# Editing a nanobody against a bacterial VOC family protein

The surface this nanobody covered in the models ran along a target strand and the loop following it, with a helix on one side and further loops on the other. It mixed exposed hydrophobic side chains, accessible backbone and charged groups. The target was a bacterial VOC family protein, possibly just one domain of it.

Target sequence: MRSFHHMGLPTDERQPGEEYVAETKVYVTDPRAHRYKVEYLRYEPDTPVTGPVRDLPHIAYKVDDFETAMAEGKVLLGPFNPTPGLRVVFVEIDGAVVEFMEFERDSDLPWG

Starting nanobody: EVQLVESGGGLVQAGGSLRLSCVASGIDIGDDSMAWYRQPPGNERDWVATISEGRALYADSVKGRFTVSRDNAKNTLYLQMNSLEPEDTATYYCWDASEFIWGQGTLVTVSS

Predicted starting complex, target first:
């Protein structure tokens, strides 16, 4: 099962409700607050994020077959856990940047 | 200051073995998602292996030959490389996801 989660869109424009992520030097918005699930990303000039992940829009899917999904393209960044219970990977598929997201569903997860 | 320093690279004949080390300073690596990437001469950086929450995942090209591990007491990530092939020739980079930081790399040259 793969379900749409959000589209990430790099921008130079300040956005309402953006929050700063110091590790990647980016201001991000919460796509759940956007009616079309857009995540705006405003990178600082010295961000450590480079290449297609920084420069191009990305489309993100929740998946239950993470390793199979990951193998469909060339890994650009990850896999890694940005927070406990969430594993992500950015891959290039047919020239597009695709993010696959695996959420834990066990009641022992940090949020449950 | 957070730093990752790779070592253990060098010249080795095909079929040989090397162990790479990545020593972290300024951060306790703990259970961070950490990875090895490699950049062959004249090519893009390719993902090799990730260790995350005590689990390891490998690129297909290195499965069964490479092993990623860490020693938290020494604050060090390792890559054991066996059955080396000329196609493994690359600069190998260590990456820590929580700080989004790269090391400076260690060169591995596999001669035929």
């Amino acid at each position: 099962m793969r379900s749409f989660h959000h589209m990430g869109l790099p921008t130079d424009e300040r956005q309402p409700g953006e929050e700063y992520v110091a590790e990647t030097k980016v201001y991000v918005t919460d796509p759940r607050a956007h009616r079309y699930k857009v995540e705006y990303l405003r990178y600082e000039p010295d961000t450590p994020v480079t290449g297609p992940v920084r420069d191009l829009p990305h489309i993100a899917y929740k998946v239950d077959d993470f390793e199979t999904a990951m193998a469909e393209g060339k890994v650009l960044l990850g896999p890694f856990n940005p927070t406990p219970g969430l594993r992500v990977v950015f891959v290039e598929i047919d020239g597009a940047v695709v993010e696959f997201m695996e959420f834990e569903r066990d009641s022992d997860l940090p949020w449950g | 200051e957070v730093q990752l320093v790779e070592s253990g690279g060098g010249l080795v004949q095909a079929g040989g073995s090397l162990r790479l080390s990545c020593v972290a300073s300024g951060i306790d690596i703990g259970d961070d998602s950490m990875a090895w990437y490699r950049q062959p001469p004249g090519n893009e950086r390719d993902w090799v292996a990730t260790i995350s929450e005590g689990r390891a995942l490998y690129a297909d090209s290195v499965k069964g030959r490479f092993t990623v591990s860490r020693d938290n007491a020494k604050n060090t990530l390792y890559l054991q490389m066996n059955s080396l092939e000329p196609e493994d020739t690359a600069t190998y980079y260590c990456w820590d996801a929580s700080e989004f930081i790269w090391g400076q790399g260690t060169l591995v040259t596999v001669s035929s």

All structures and binding changes here were computed, with nothing measured at the bench. Numbering is sequential along each chain and follows no antibody scheme. Each variant was built on and compared with the best design so far, called the template, and every edit was in the binder.

## 1. p.Glu99Thr + p.Phe100Met

In CDR3, Glu99 grazed target Glu23, while Phe100 nestled among target Glu23, Thr24, Pro48, Val49 and Leu77. What this pair did, basically, was reduce predicted binding, so the template stayed.

Thr99 remained peripheral. Met100 reached target Phe80 but lost Glu23 and Val49. A flexible chain may fill this site less well than a flat ring.

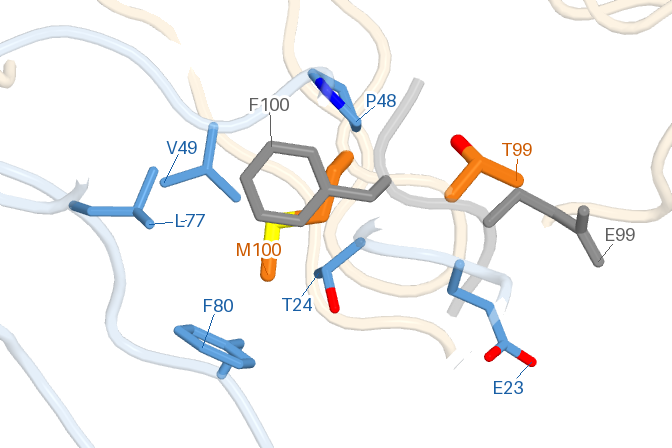
Binder edits p.Glu99Thr + p.Phe100Met (old side chains gray, new orange) beside target Glu23, Thr24, Pro48, Val49, Leu77 and Phe80 (blue). These views use one predicted model apiece and draw its polar contacts as dashes; the text counts only contacts that most of the models share.

## 2. p.Ser33Thr + p.Trp95Leu

Ser33 in CDR1 touched target Phe80 and hydrogen-bonded to the Asn81 backbone. Trp95 in CDR3 lay against target Leu77 and Phe80. With these edits, the binder's predicted engagement was severely impaired.

No reliable complex emerged. Losing the aromatic ring at 95 could have mattered, though the extra methyl at 33 could also have contributed.

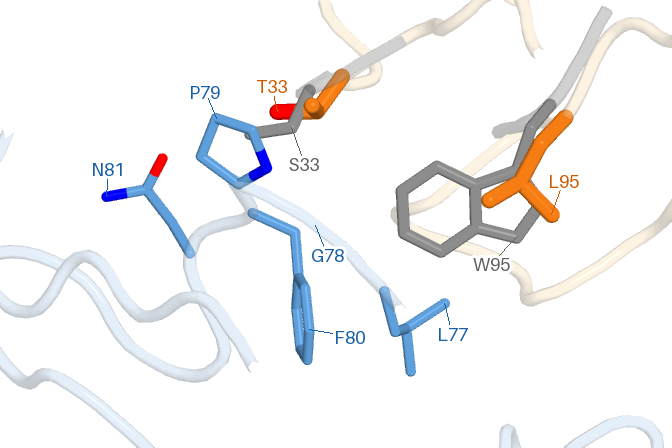
Edits p.Ser33Thr + p.Trp95Leu with target Leu77 through Asn81.

## 3. p.Ser33Thr + p.Leu57His

The same Ser33 edit came with one at CDR2's Leu57, which rested on target Glu67 and Pro79. In this variant, the modelled bond was about as strong as in the template, which was retained.

His57 hydrogen-bonded to target Glu67 and touched Met70. Thr33 kept target Phe80 but lost its backbone bond, as did binder Thr50. Gains and losses may have cancelled. Since Thr33 was tolerated here, Leu95 became the likelier culprit in variant 2.

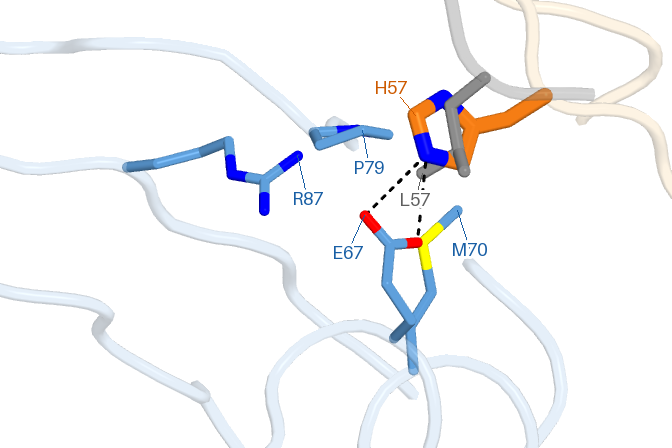
Edit p.Leu57His with target Glu67, Met70, Pro79 and Arg87.

## 4. p.Thr50Ile + p.Ser52Asp

In CDR2, Thr50 leaned on target Pro79 and hydrogen-bonded to its backbone, while Ser52 bonded to target Asn81. What these edits did was sharply reduce predicted binding.

The model could not place the binder convincingly. Isoleucine keeps threonine's branching but lacks its hydroxyl, and aspartate is costly to bury, so either could have been responsible.

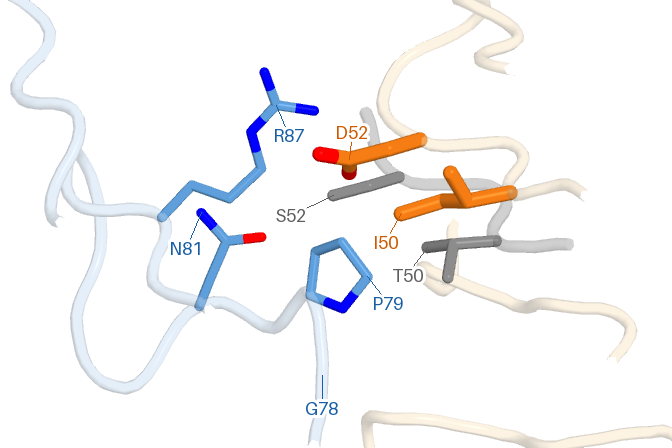
Edits p.Thr50Ile + p.Ser52Asp with target Gly78, Pro79, Asn81 and Arg87.

## 5. p.Thr50Leu + p.Phe100Val

Thr50 held the target backbone at Pro79, and Phe100 occupied the site around target Pro48 and Leu77. Once the binder took on this pair, its expected engagement was badly impaired.

The docking became uncertain, plausibly because a hydrogen-bonding group and a large hydrophobic surface disappeared together.

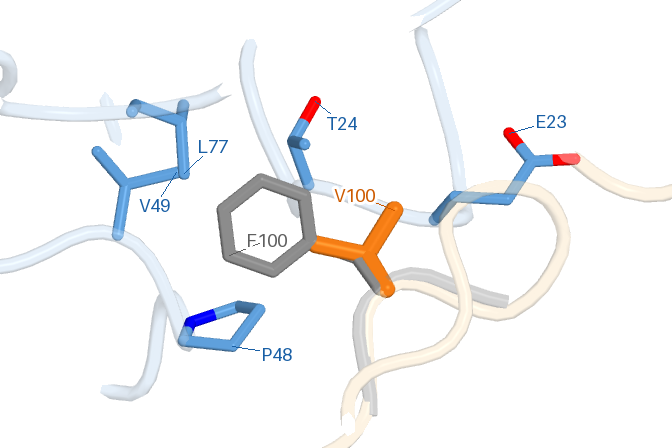
Edit p.Phe100Val, laid onto the template's pose, with target Glu23, Thr24, Pro48, Val49 and Leu77.

## 6. p.Ser98Arg + p.Glu99Asn

Both CDR3 residues only brushed target Glu23. In this variant, the predicted bond was stronger than in the template, and both edits were carried forward.

Arg98 and Asn99 still only skimmed that glutamate, so their contacts did not explain the gain. A more positive loop near an acidic target residue is one possible reason.

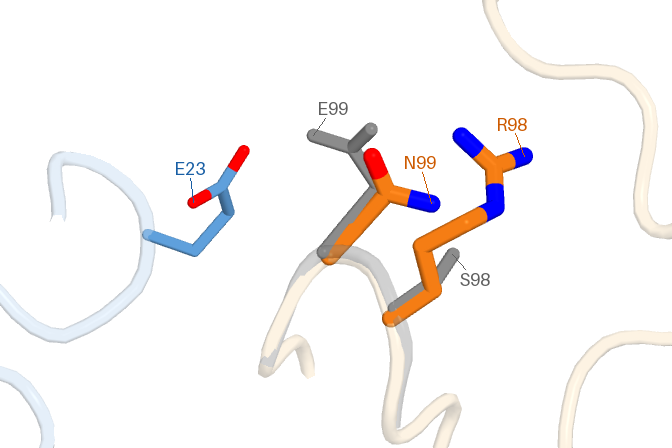
Edits p.Ser98Arg + p.Glu99Asn with target Glu23.

## 7. p.Ser52Leu + p.Leu57Tyr

Ser52 hydrogen-bonded to target Asn81, and Leu57 now lay across target Glu67, Met70 and Pro79. What the pair did, basically, was boost predicted binding, making this the new template.

Leu52 traded the hydrogen bond for contact with target Pro79, Phe80 and Arg87. Tyr57 preserved the old packing and added hydrogen bonds to target Glu67 and Arg87. Binder Ser33 now bonded to the target backbone at Pro79, and Thr50 at Gly78. Broader hydrophobic cover with a well-placed hydroxyl probably helped, though neither edit was tested alone.

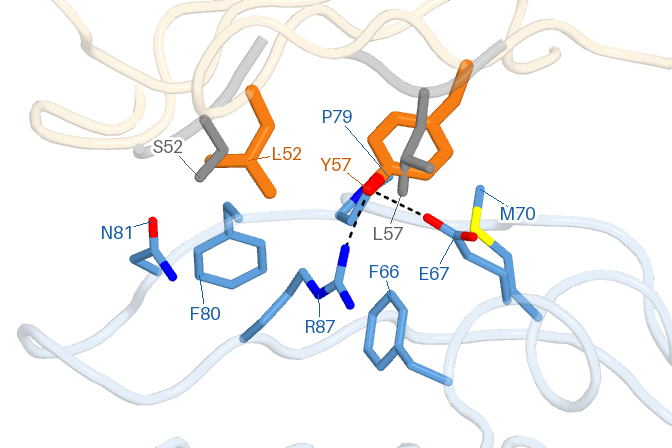
Edits p.Ser52Leu + p.Leu57Tyr with target Phe66, Glu67, Met70, Pro79, Phe80, Asn81 and Arg87.

## 8. p.Thr50Pro + p.Trp95Phe + p.Ala97Gly

Thr50 gripped target Gly78 and Pro79, Trp95 covered target Leu77, Gly78 and Phe80, and CDR3's Ala97 touched Phe80. With all three edits, engagement was predicted to be greatly impaired.

The binder shifted. Pro50 met target Met70 and Pro79 without a hydrogen bond, Phe95 lost Leu77, and Gly97 made a backbone bond to target Asn81. Binder Ser33 let go of Pro79 and Phe80. Losing the hydroxyl at 50 may have loosened the hold on this loop.

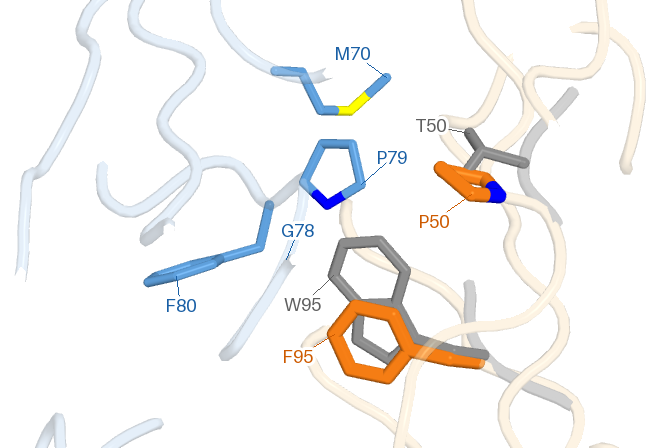
Edits p.Thr50Pro + p.Trp95Phe, the old binder laid onto the new pose, with target Met70, Gly78, Pro79 and Phe80.

## 9. p.Trp95Phe + p.Phe100Pro

Trp95 and Phe100 both pressed against target Leu77, among other neighbours. Here the modelled bond was far weaker than in the template.

Phe95 merely brushed target Pro48, and Pro100 retained only Glu23 and Pro48. Binder framework residue Tyr37 lost its bond to the target Gly78 backbone. Shrinking both residues apparently uncovered Leu77, and proline may have distorted CDR3.

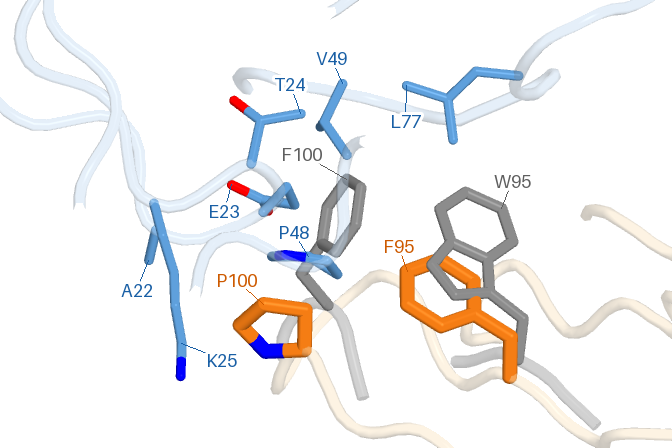
Edits p.Trp95Phe + p.Phe100Pro with target Ala22 through Lys25, Pro48, Val49 and Leu77.

## 10. p.Thr50Trp + p.Leu52Phe + p.Tyr57Met

Thr50 bonded to the target Gly78 backbone, Leu52 covered target Pro79, Phe80 and Arg87, and Tyr57 linked target Glu67 and Arg87. What these edits did was cut predicted binding steeply.

Trp50 lay over target Glu67, Met70 and Pro79, Phe52 hardly reached Arg87, and Met57 moved to Met70 and Ala71. The hydrogen bonds from 50 and 57 were gone, and added bulk seemingly could not replace them.

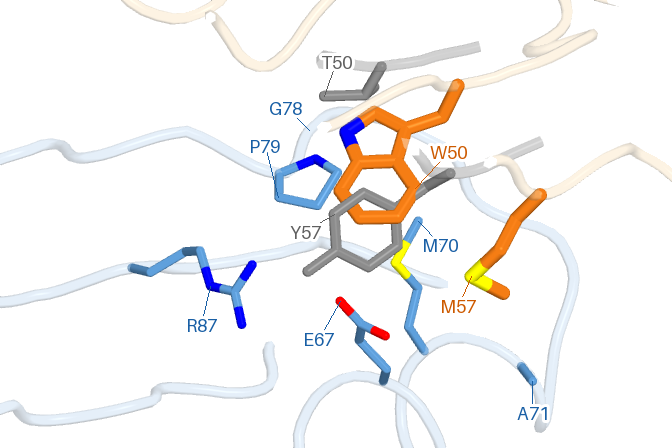
Edits p.Thr50Trp + p.Tyr57Met with target Glu67, Met70, Ala71, Gly78, Pro79 and Arg87.

## 11. p.Ser33Arg + p.Tyr57Asn

Ser33 sat against target Phe80 and bonded to the Pro79 backbone, while Tyr57 spanned target Glu67, Met70, Pro79 and Arg87. With this pair, the binder's expected engagement was heavily impaired.

No dependable pose resulted. Arginine was probably too large for serine's place, and asparagine too short to cover tyrosine's.

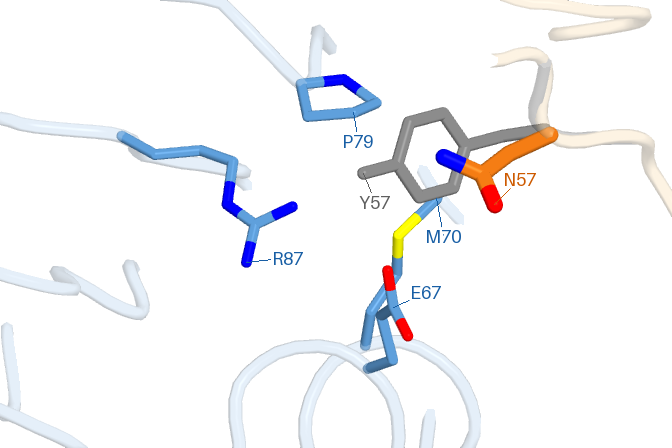
Edit p.Tyr57Asn, laid onto the template's pose, with target Glu67, Met70, Pro79 and Arg87.

## 12. p.Glu53Phe + p.Phe100Asn

Glu53 in CDR2 just grazed target Asn81, whereas Phe100 sat among target Glu23, Thr24, Pro48, Val49 and Leu77. In this variant, the predicted bond was much weaker than in the template.

The binding geometry was left unresolved. A small polar amide in a largely hydrophobic site seems the likelier cause, though Phe53 could not be cleared.

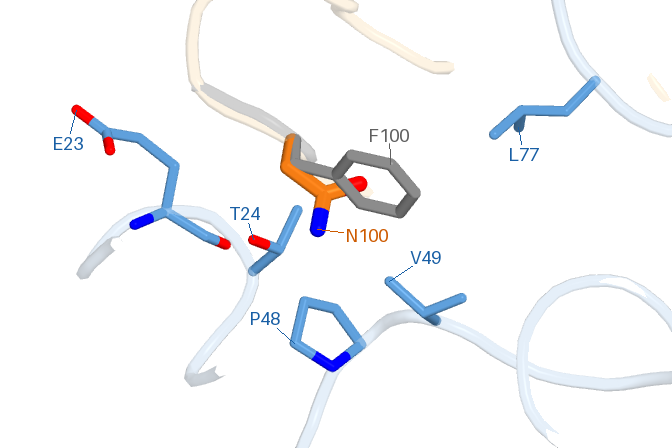
Edit p.Phe100Asn, laid onto the template's pose, with target Glu23, Thr24, Pro48, Val49 and Leu77.

## 13. p.Asn99Asp + p.Phe100Leu

Asn99 skimmed target Glu23, next to Phe100 in its site by target Pro48. What this pair did, basically, was reduce predicted binding by a wide margin.

Leu100 held target Thr24, Pro48 and Leu77 but missed Glu23 and Val49, suggesting that hydrophobicity alone was not enough. Asp99 also put a negative charge back near target Glu23, possibly adding repulsion.

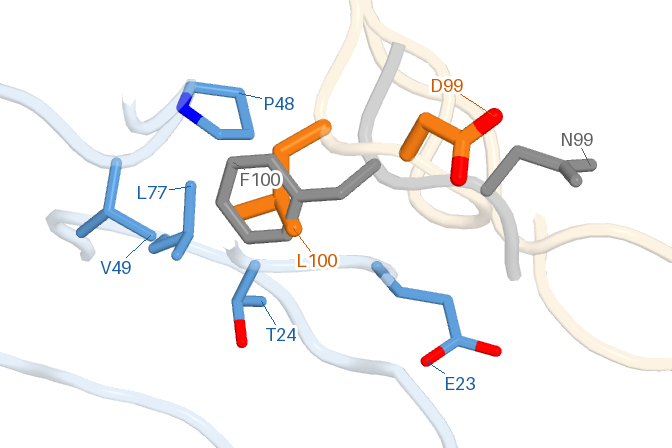
Edits p.Asn99Asp + p.Phe100Leu with target Glu23, Thr24, Pro48, Val49 and Leu77.

## 14. p.Leu52Met + p.Tyr57Gly + p.Asn99Ile

Leu52 and Tyr57 shared target Pro79 and Arg87, while Asn99 lay at the rim by target Glu23. After these edits, modelled engagement was drastically impaired.

The model found no trustworthy arrangement. Glycine removed both tyrosine's ring and its hydroxyl, probably the heaviest loss, though the other edits could have added to it.

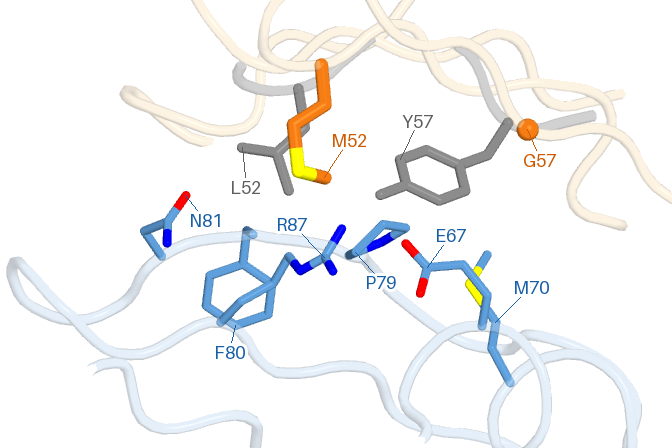
Edits p.Leu52Met + p.Tyr57Gly with target Glu67, Met70, Pro79, Phe80, Asn81 and Arg87.

## 15. p.Arg55Lys + p.Trp95Phe + p.Ala97Gly

Arg55 in CDR2 formed a salt bridge with target Glu67, close to the like charge of target Arg87. Trp95 covered target Leu77, Gly78 and Phe80, and Ala97 touched Phe80. This variant's predicted bond was stronger than the template's, so it became the template.

Lys55 kept both charge interactions, Phe95 kept only Leu77, and Gly97 hardly met Phe80. Meanwhile, binder Tyr37 gained target Leu77, Leu52 gained Asn81, and Phe100 exchanged Glu23 for Phe80. The smaller residues may have let their neighbours settle closer. Variant 8 had the same CDR3 edits, which points toward Pro50 as its problem, although it also lacked Lys55.

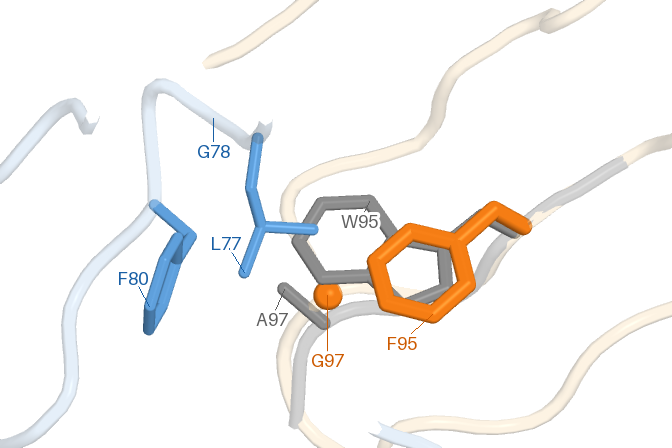
Edits p.Trp95Phe + p.Ala97Gly with target Leu77, Gly78 and Phe80.

## 16. p.Leu52Lys + p.Lys55Asn

Leu52 covered target Pro79, Phe80, Asn81 and Arg87, and Lys55 paired with target Glu67. What these edits did was greatly reduce predicted binding.

No credible docking emerged. Lys52 probably brought an unwelcome positive charge toward target Arg87, while neutral Asn55 could not maintain the salt bridge.

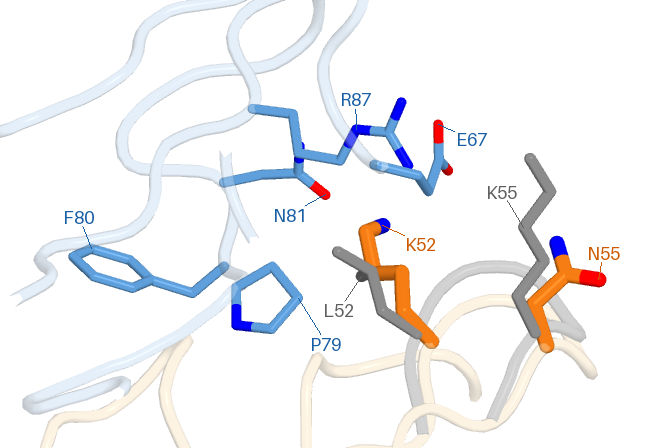
Edits p.Leu52Lys + p.Lys55Asn, laid onto the template's pose, with target Glu67, Pro79, Phe80, Asn81 and Arg87.

## 17. p.Ser33Thr + p.Gly97Tyr

Ser33 bonded to the target Pro79 backbone and touched Phe80, which Gly97 only grazed. With this pair, the binder's predicted engagement was impaired, and the template stood.

Tyr97 contacted target Leu77, Gly78 and Phe80 and bonded to the Gly78 backbone. However, binder Tyr37 lost Leu77 and Gly78, bonding to the target Leu76 backbone instead, and Thr33 lost its hydrogen bond. The new ring seems to have displaced existing interactions.

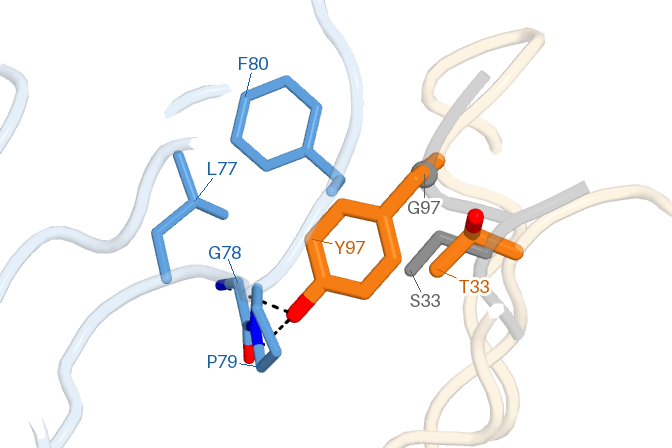
Edits p.Ser33Thr + p.Gly97Tyr with target Leu77 through Phe80.

## 18. p.Ser33Trp + p.Leu52Lys

Ser33 and Leu52 both rested against target Pro79 and Phe80. In this variant, the computed bond was far weaker than in the template.

The binder moved, with Trp33 spreading over target Phe66, Glu67, Met70, Pro79 and Arg87, and Lys52 near Arg87's like charge. Binder Asp32 gained a salt bridge to Arg87, but framework Asp46 and Trp47 lost target Lys74 and Met70, respectively. Tryptophan's broad contact probably came at the expense of the overall fit.

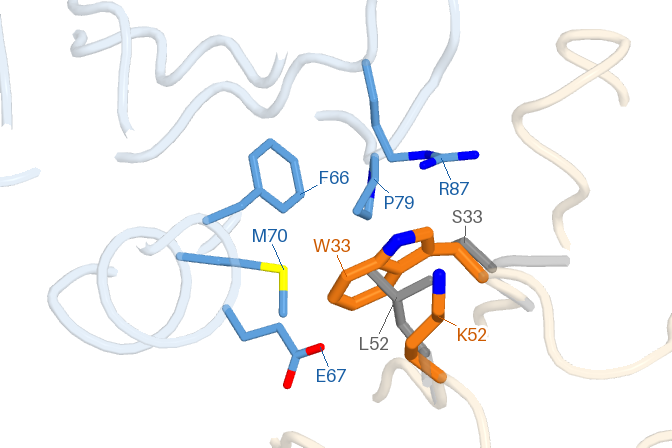
Edits p.Ser33Trp + p.Leu52Lys, the old binder laid onto the new pose, with target Phe66, Glu67, Met70, Pro79 and Arg87.

## 19. p.Ser33Ala + p.Tyr57Arg

Ser33 hydrogen-bonded to the target Pro79 backbone, and Tyr57 to target Glu67 and Arg87. What this pair did, basically, was reduce predicted binding severely.

Ala33 merely lay against Pro79. Arg57 touched target Glu67 and Ala71 without forming a salt bridge, and binder Trp47 lost target Met70 and Gly78. Removing both hydroxyls and the ring likely undermined the fit.

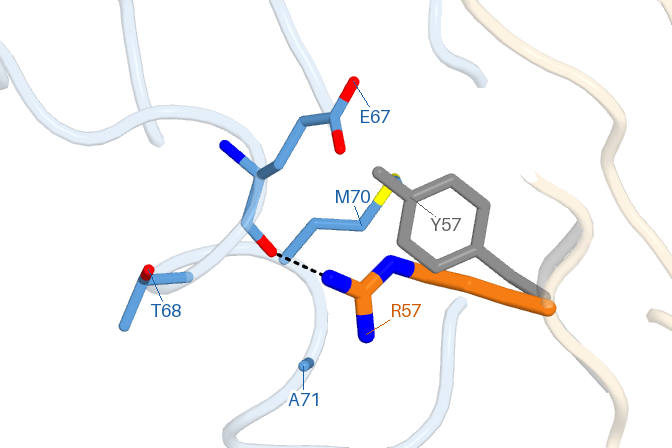
Edit p.Tyr57Arg, the old binder laid onto the new pose, with target Glu67, Thr68, Met70 and Ala71.

## What the predictions favored

The best design was variant 15, carrying p.Ser52Leu + p.Arg55Lys + p.Leu57Tyr + p.Trp95Phe + p.Ala97Gly + p.Ser98Arg + p.Glu99Asn. It had a confidently modelled interface and was predicted to bind far better than the start.

Final nanobody: EVQLVESGGGLVQAGGSLRLSCVASGIDIGDDSMAWYRQPPGNERDWVATILEGKAYYADSVKGRFTVSRDNAKNTLYLQMNSLEPEDTATYYCFDGRNFIWGQGTLVTVSS

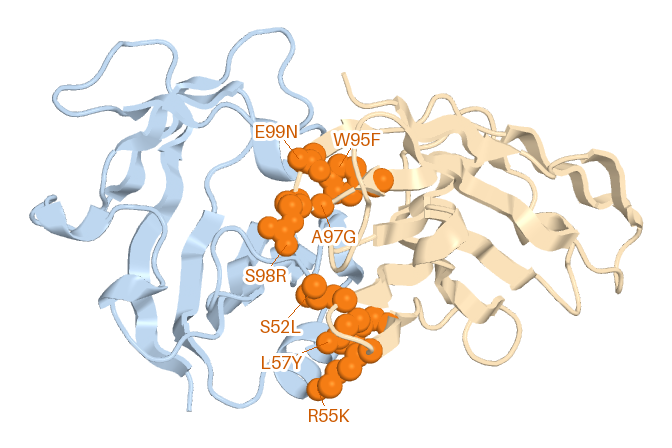
The final complex, with the target pale blue, the binder pale orange and side chains differing from the start as orange spheres.

Edits always came in groups, so preferences at single positions are inferences. The interface centred on target Leu77 through Phe80. There, the predictions favored small hydroxyl residues, binder Ser33 and Thr50, bonding to exposed backbone. Around them, they favored hydrophobic cover from Leu52 and Phe95, with Gly97 leaving room. Binder Phe100 filled the site by target Thr24, Pro48 and Val49, and every variant replacing it fared worse.

Toward the target helix, the predictions favored binder Tyr57 linking target Glu67 and Arg87, with a positive residue at 55 pairing with Glu67. The binder's framework also contributed: Tyr37 and Trp47 bonded to the target Gly78 backbone, Asp46 paired with target Lys74, and Trp102 held target Pro48. Near target Glu23, a neutral or positive CDR3 rim appeared preferable.

The predictions argued against bulk at binder positions 33 and 97, charge at 52, losing the hydroxyl at 50, and giving up the aromatic rings at 57, 95 and 100.